Q: How does a small helical protein grip a surface that mixes exposed hydrocarbon with both kinds of charge? The target is a cofilin/tropomyosin family protein from Taphrinomycotina, and the binder has 63 residues.

Target: MASESRLFSLSHDTEQLIRKFRLGGAKLGNAYISFSINKQTHAIAASAGIEQIESVDDLVDDLPDNTPRYVLLTYALQYKNDSGRKADKLALIYWIPRTASTEMATLYASAKVWFQEKCDVAKVLEIREADDLTEEFLEERLR

Starting binder: NPFDEMSDAEFERLYEAALRAMIQGGEGGMSPEEYEALFELFPELVRLRRRRKKKKKKKKKKR

A model of the two together, with the target as the first chain:
């Protein structure tokens, strides 16, 4: 469409943030970074810093009602202590609420694969309704 | 705990400075020892930041 001549980008600081987040894993516990796309520049940047959550509801409460986000999440599964592993499960939450404008939904859809590769995560979990993002959902999908 | 005496604005400034320093690392002139100390402290700052955010949210819901 109108953005064919323009690629998505991450600043050096954003790339370092992602790298440091991935390496900090188990020390952070359940934590996330929320990213947004600048519509004009196509730069993807963190909307805030690193957020820790005590429950999935904390993440749900932080999601904007009508705008998409990418959420890089580290989540401690029930089996973490049994395995003795330091790092928890890493996933990309693709928040694409039904109330998002077609323009914003299209923008986030177009960058998804590129951003997944930049984050180096195997799991992308699409969420369109806040009620679908639950601890049960995560436990099932991140096994 | 010294962080308990900070206003929310003071804490947010501390958090943002710590985050920037952690991202920049040695590029910001920080010694390896200083960086390691910051890296060990940062998860606690993240936890405290969340607790302050939750307190604000509970006050809004109950009022």
């Amino acid at each position: 469409m109108a953005s064919e001549s323009r690629l998505f980008s991450l600043s050096h600081d954003t790339e370092q943030l992602i790298r440091k987040f991935r390496l900090g894993g188990a020390k952070l516990g359940n934590a996330y970074i929320s990213f947004s796309i600048n519509k004009q520049t196509h730069a993807i940047a963190a909307s805030a810093g690193i957020e820790q959550i005590e429950s999935v509801d904390d993440l749900v409460d932080d999601l904007p009602d009508n705008t998409p986000r990418y959420v890089l999440l580290t989540y401690a599964l029930q089996y973490k202590n049994d395995s003795g592993r330091k790092a928890d499960k890493l996933a990309l939450i693709y928040w694409i609420p039904r109330t998002a404008s077609t323009e914003m939904a299209t923008l986030y859809a177009s960058a998804k694969v590129w951003f997944q590769e930049k984050c180096d995560v195997a799991k992308v979990l699409e969420i369109r309704e806040a009620d679908d993002l639950t601890e049960e959902f995560l436990e099932e999908r991140l096994r | 705990n010294p962080f308990d005496e900070m206003s929310d604005a003071e804490f947010e400034r501390l958090y943002e400075a710590a985050l920037r320093a952690m991202i920049q690392g040695g590029e910001g002139g920080m010694s390896p020892e200083e960086y390691e100390a910051l890296f060990e402290l940062f998860p606690e700052l993240v936890r405290l930041r969340r607790r302050r955010k939750k307190k604000k949210k509970k006050k809004k819901k109950k009022r």

A: It has to cover the greasy spots while pairing the charges around them. At the start, the binder's first helix lies by target His12, Asp13, Leu17 and Ile50. Its second runs past target Lys27, Leu28 and Ile50 toward an acidic stretch from Glu51 to Asp62. All structures and outcomes here come from computation, with nothing measured in a laboratory.

Q: The first candidate is Val46→Tyr/Arg50→Ala. Binder Val46 rests against target Ile50, Glu51 and Gln52, while Arg50 forms salt bridges with Glu51 and Asp62. What happens?

A: The pair is a predicted loss, with no reliable binding position. Crowding by tyrosine or removal of the salt bridges could each be responsible, so the start remains the best design so far.

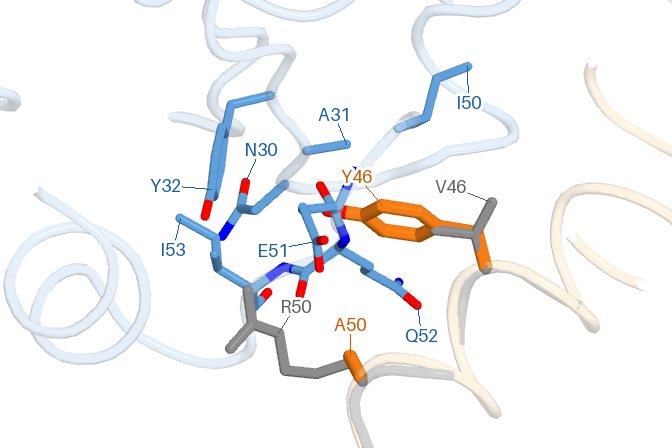
Val46→Tyr/Arg50→Ala is overlaid on the earlier pose near target Ile50, Glu51 and Gln52, with old side chains gray, new ones orange and target residues blue. Each close-up shows one of several predicted models, with close polar atoms joined by dashes; some don't hold up in repeat predictions, and the text doesn't count them.

Q: What about Phe39→Trp, where the binder's ring lies against target Gly24 and Lys27?

A: That gives a predicted gain and is carried forward. Tryptophan also reaches target Leu28, and binder Leu19 meets Ile50, though a hydrogen bond to Lys20 and a salt bridge to Lys27 disappear. Wider coverage may help, but these mixed changes leave the cause uncertain.

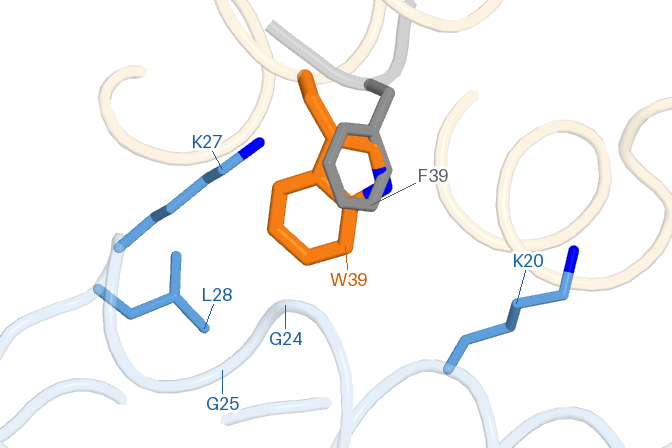
Phe39→Trp is shown with target Gly24, Lys27 and Leu28.

Q: Binder Glu27 hydrogen-bonds to target His12. How does Glu27→Gln fare?

A: It comes out as a predicted loss. Glutamine holds no lasting contact with the target, perhaps because a neutral amide attracts histidine less than a carboxylate does.

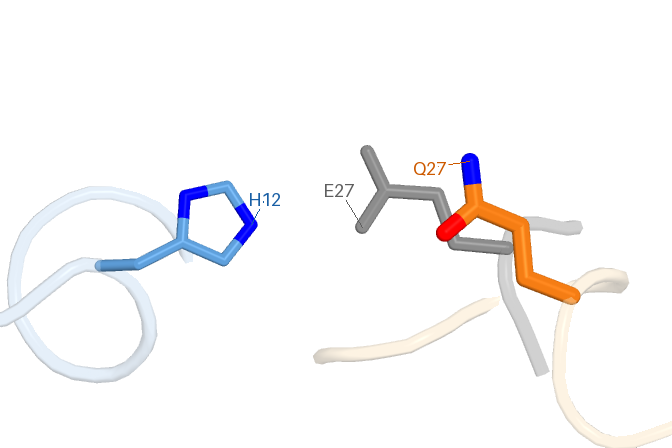
Glu27→Gln is shown with target His12.

Q: And Arg49→Glu, at a binder residue that forms a salt bridge with target Glu51?

A: A large loss is predicted, and the binder finds no dependable placement. Attraction to Glu51 probably turns into repulsion.

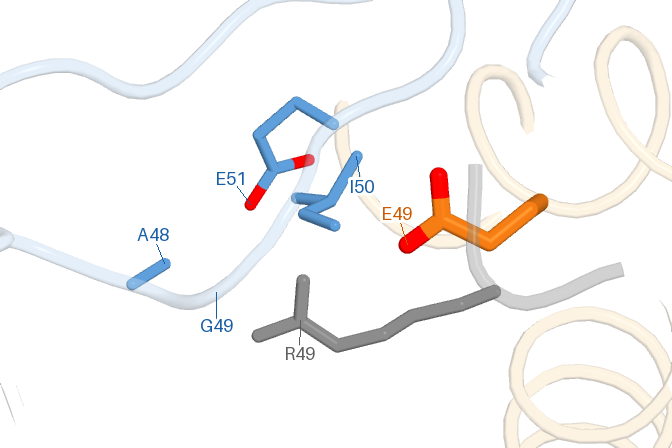
Arg49→Glu is shown with target Ile50 and Glu51.

Q: Binder Arg47 leans on target Gln52. What does Arg47→Lys do?

A: The prediction is essentially unchanged, so arginine stays. Lysine touches Gln52 too, suggesting that this contact needs no guanidinium group.

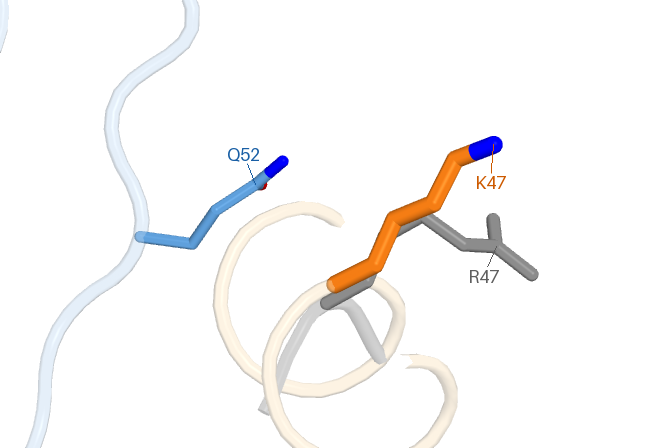
Arg47→Lys is shown with target Gln52.

Q: Next is Ile23→Glu. The binder's isoleucine sits against target Asp13, Gln16 and Leu17.

A: This brings a large predicted loss, leaving no trustworthy arrangement of the complex. A carboxylate would cover Leu17 poorly and is likely to repel Asp13.

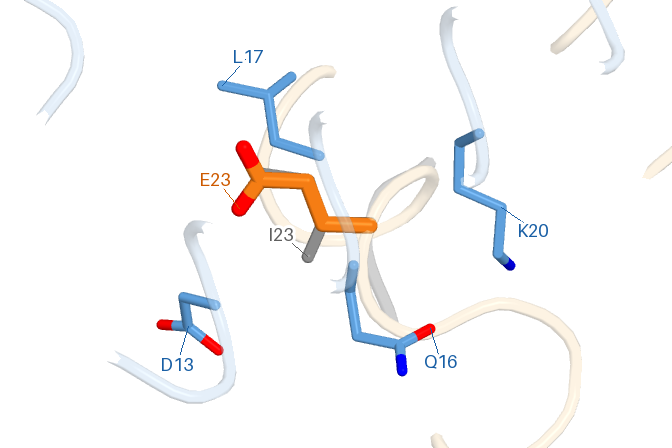
Ile23→Glu is overlaid on the earlier pose near target Asp13, Gln16 and Leu17.

Q: Binder Pro43, in the second helix, contacts target Leu28. What comes of Pro43→Ala?

A: A large predicted gain makes this the best design so far. Alanine only grazes Leu28, but binder Glu27 and Tyr35 gain hydrogen bonds to target Gln16 and Lys20, and Arg50 reaches Glu54. Proline lacks the backbone hydrogen that a helix uses for bonding, so replacing it may let the helix sit better.

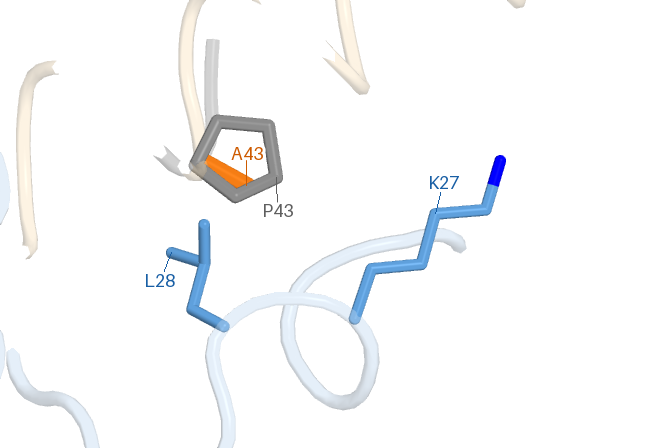
Pro43→Ala is shown with target Lys27 and Leu28.

Q: How about Trp39→Gln, given that the binder's tryptophan covers target Gly24, Lys27 and Leu28?

A: There is no appreciable predicted change, and tryptophan is retained. Glutamine keeps only Lys27, while binder Phe42 picks up Leu28. Neighbours may compensate, so the big ring looks dispensable in this background.

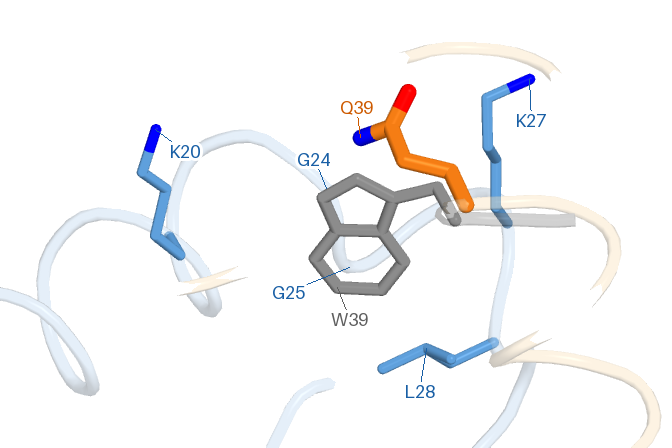
Trp39→Gln is shown with target Gly24, Lys27 and Leu28.

Q: Binder Phe42 lies against target Ile50. What is the result of Phe42→Trp?

A: The predicted loss is large, and no convincing docked structure emerges. The space beside Ile50 may be too tight for a double ring.

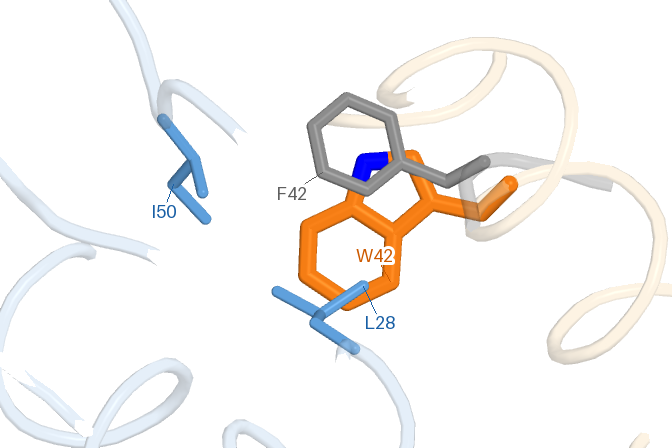
Phe42→Trp is shown with target Leu28 and Ile50.

Q: Then Lys54→Leu, where the binder's lysine pairs with target Glu54 and Asp58?

A: This also produces a large predicted loss. Leucine makes no persistent contact, and binder Leu19 leaves Ile50. A hydrocarbon has no way to pair with those acids, which is the likely cost.

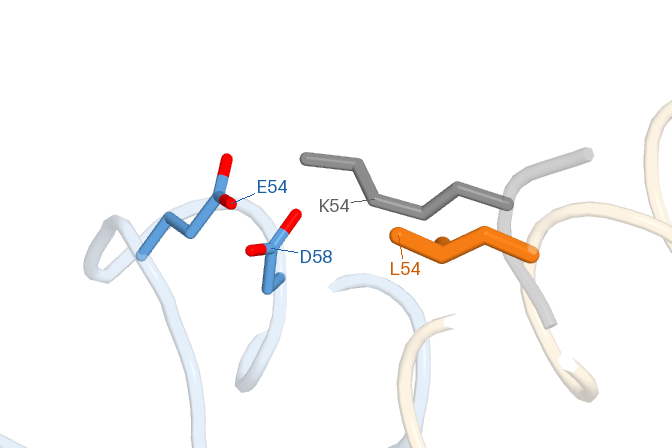
Lys54→Leu is shown with target Glu54 and Asp58.

Q: Back at the salt bridge between binder Arg49 and target Glu51, what does Arg49→His give?

A: It gives a large predicted loss. Histidine merely brushes Glu51, and binder Glu27 loses its bond to His12. Being shorter and mostly neutral, histidine probably cannot supply the positive charge that the glutamate variant also lacked.

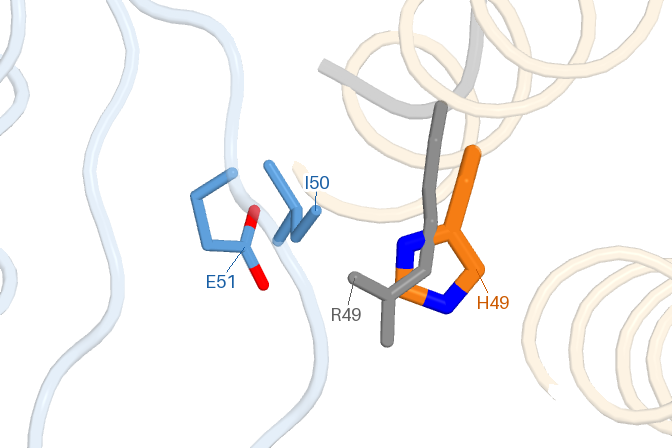
Arg49→His is shown with target Ile50 and Glu51.

Q: Binder Arg47 now just skims target Leu28 and Gln52. What about Arg47→Gln?

A: The predicted result is level, and the swap is not adopted. Glutamine stays lightly against Gln52, so even the charge seems optional at this peripheral position.

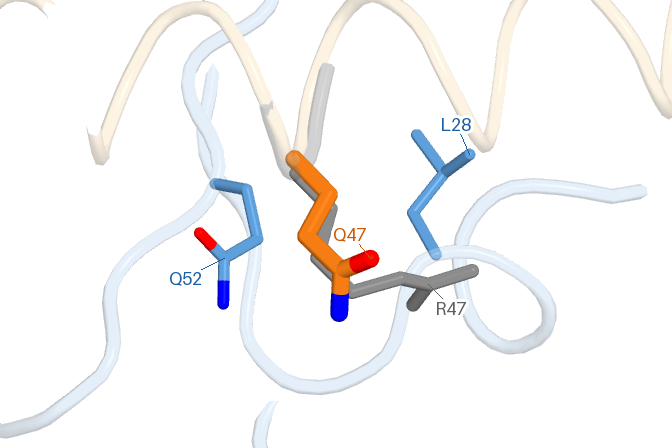
Arg47→Gln is shown with target Leu28 and Gln52.

Q: The next candidate is Phe42→Leu/Lys57→Arg. Binder Phe42 contacts target Ile50, and Lys57 pairs with Asp61.

A: Together they yield a predicted gain, and both enter the best design so far. Leu42 lightly touches Leu28 and Ile50, while Arg57 lies along Asp61 and forms a salt bridge with Asp62. Binder Ala43 and Val46 also settle against Leu28. Less bulk might allow a closer fit, or arginine might suit the acids better, but neither swap can be credited alone.

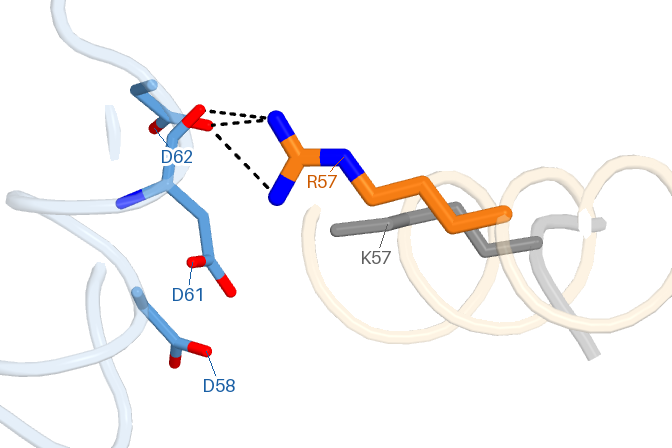
Lys57→Arg is shown with target Asp58, Asp61 and Asp62.

Q: Binder Met22 rests on target Lys20 and hydrogen-bonds to it through the backbone. How does Met22→Tyr do?

A: The outcome is a predicted loss. Tyrosine still touches Lys20, but the hydrogen bond goes, binder Trp39 leaves Lys20 and Gly24, and Glu36 loses its salt bridge to Lys27. The rigid ring may displace its neighbours.

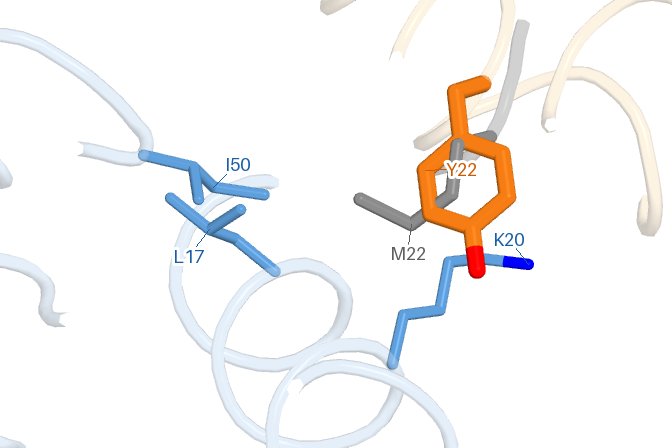
Met22→Tyr is shown with target Leu17, Lys20 and Ile50.

Q: And Ile23→Val, with the binder's isoleucine now against target Leu17?

A: Little predicted difference results, so isoleucine remains. Valine contacts Asp13, Gln16 and Leu17. Unlike glutamate, it preserves the branched nonpolar character that this spot appears to want.

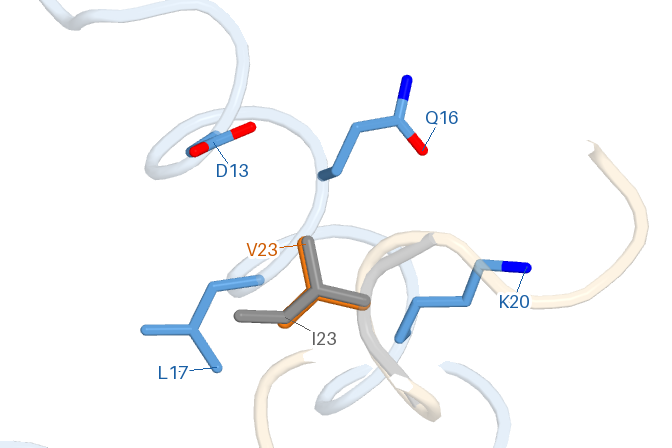
Ile23→Val is shown with target Asp13, Gln16 and Leu17.

Q: Binder Gln24 has only slight contact with target Asp13. What does Gln24→His do?

A: The prediction hardly moves, and glutamine is kept. Histidine is just as distant, so this position probably contributes little.

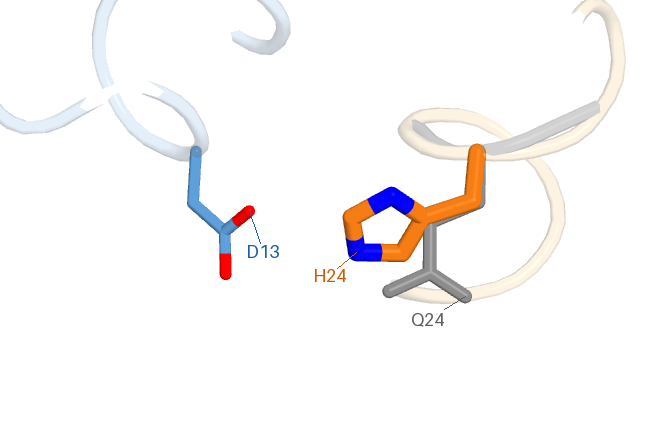
Gln24→His is shown with target Asp13.

Q: What about Met22→Tyr/Val46→Leu? Binder Met22 engages target Lys20, and Val46 touches Leu28 and Gln52.

A: The combination is a predicted loss. Tyr22 hydrogen-bonds to the backbone of Lys20, and Leu46 contacts Leu28 and Ile50, but binder Trp39 comes away from Lys20 and Gly25. Tyrosine may again be disturbing that region. Leucine does not rescue it, and its own effect is unknown.

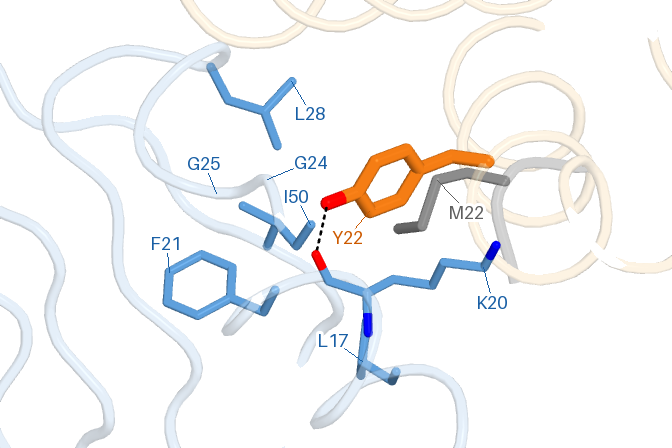
Met22→Tyr is shown with target Lys20, Gly24, Gly25 and Leu28.

Q: Binder Trp39 now spans target Lys20, Gly24, Gly25, Lys27 and Leu28. What follows from Trp39→Val?

A: Neither a clear gain nor a clear loss is predicted, and tryptophan stays. Valine touches only Lys27, while binder Arg57 adds a salt bridge to Asp61. As with glutamine, shrinking the footprint costs little, which the contacts do not fully explain.

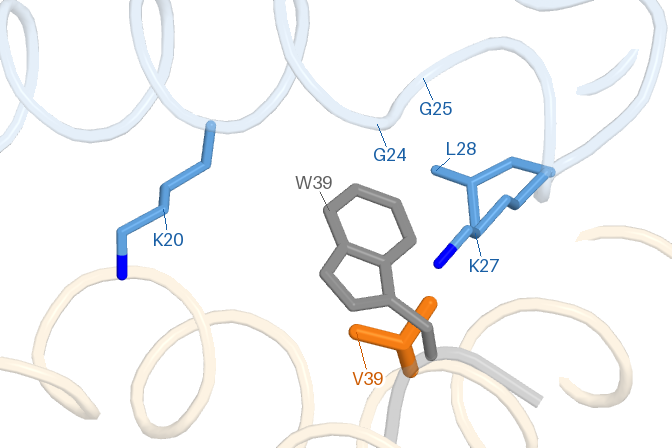
Trp39→Val is shown with target Lys20, Gly24, Lys27 and Leu28.

Q: And Lys54→Glu, where the binder's lysine bridges target Glu54 and Asp58?

A: The swap causes a large predicted loss. Glutamate puts a negative charge beside Asp58, and binder Ala43 and Val46 lose hold of Leu28. Taken with the leucine result, this suggests that the positive charge itself matters.

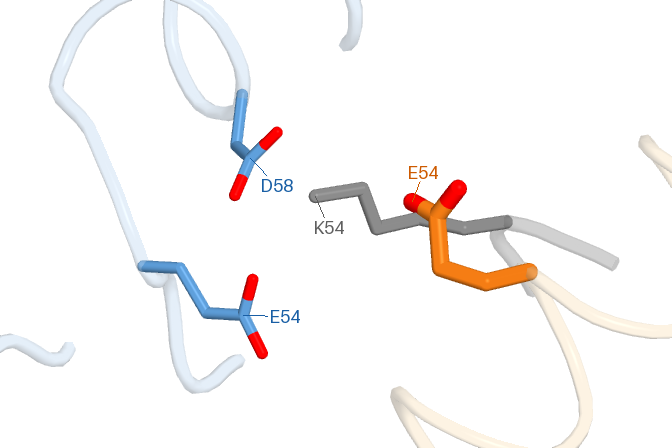
Lys54→Glu is shown with target Glu54 and Asp58.

Q: Which design is best overall?

A: It is the one carrying Phe39→Trp/Phe42→Leu/Pro43→Ala/Lys57→Arg, a large predicted gain over the start with a confidently modelled interface.

Final binder: NPFDEMSDAEFERLYEAALRAMIQGGEGGMSPEEYEALWELLAELVRLRRRRKKKKRKKKKKR

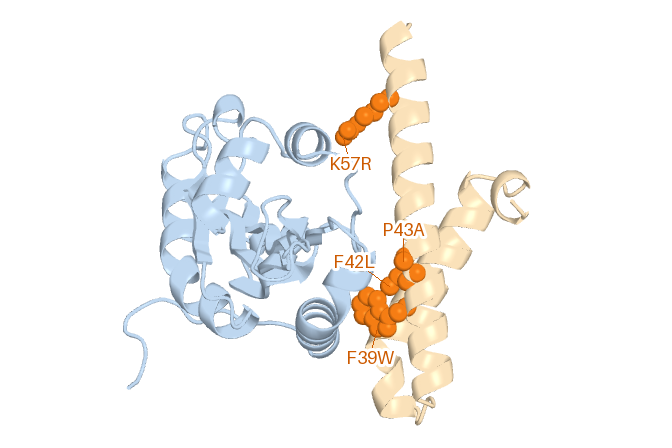
The final complex shows the target in pale blue and the binder in pale orange, with side chains that differ from the start as orange spheres.

Q: So what does this target want from a binder?

A: The predictions favor positive side chains along its acidic stretch, particularly binder Arg49 against target Glu51 and Lys54 against Glu54 and Asp58. Binder Arg50, Arg51, Lys53 and Arg57 extend that network in the model, though their separate contributions are untested.

Toward the middle, they favor alanine over proline at binder position 43, with modest nonpolar residues such as Leu42 and Val46 near target Leu28. On the first helix, they favor isoleucine or valine at 23 against target Leu17, glutamate at 27 for His12, and methionine over tyrosine at 22 beside Lys20. Tryptophan improves on phenylalanine at 39, yet smaller residues do about as well in later designs, and positions 24 and 47 tolerate the swaps tried.

The changes to avoid, by these predictions, are removing or reversing the charge at binder positions 49 and 54, placing an acid at 23, and enlarging 42 to tryptophan.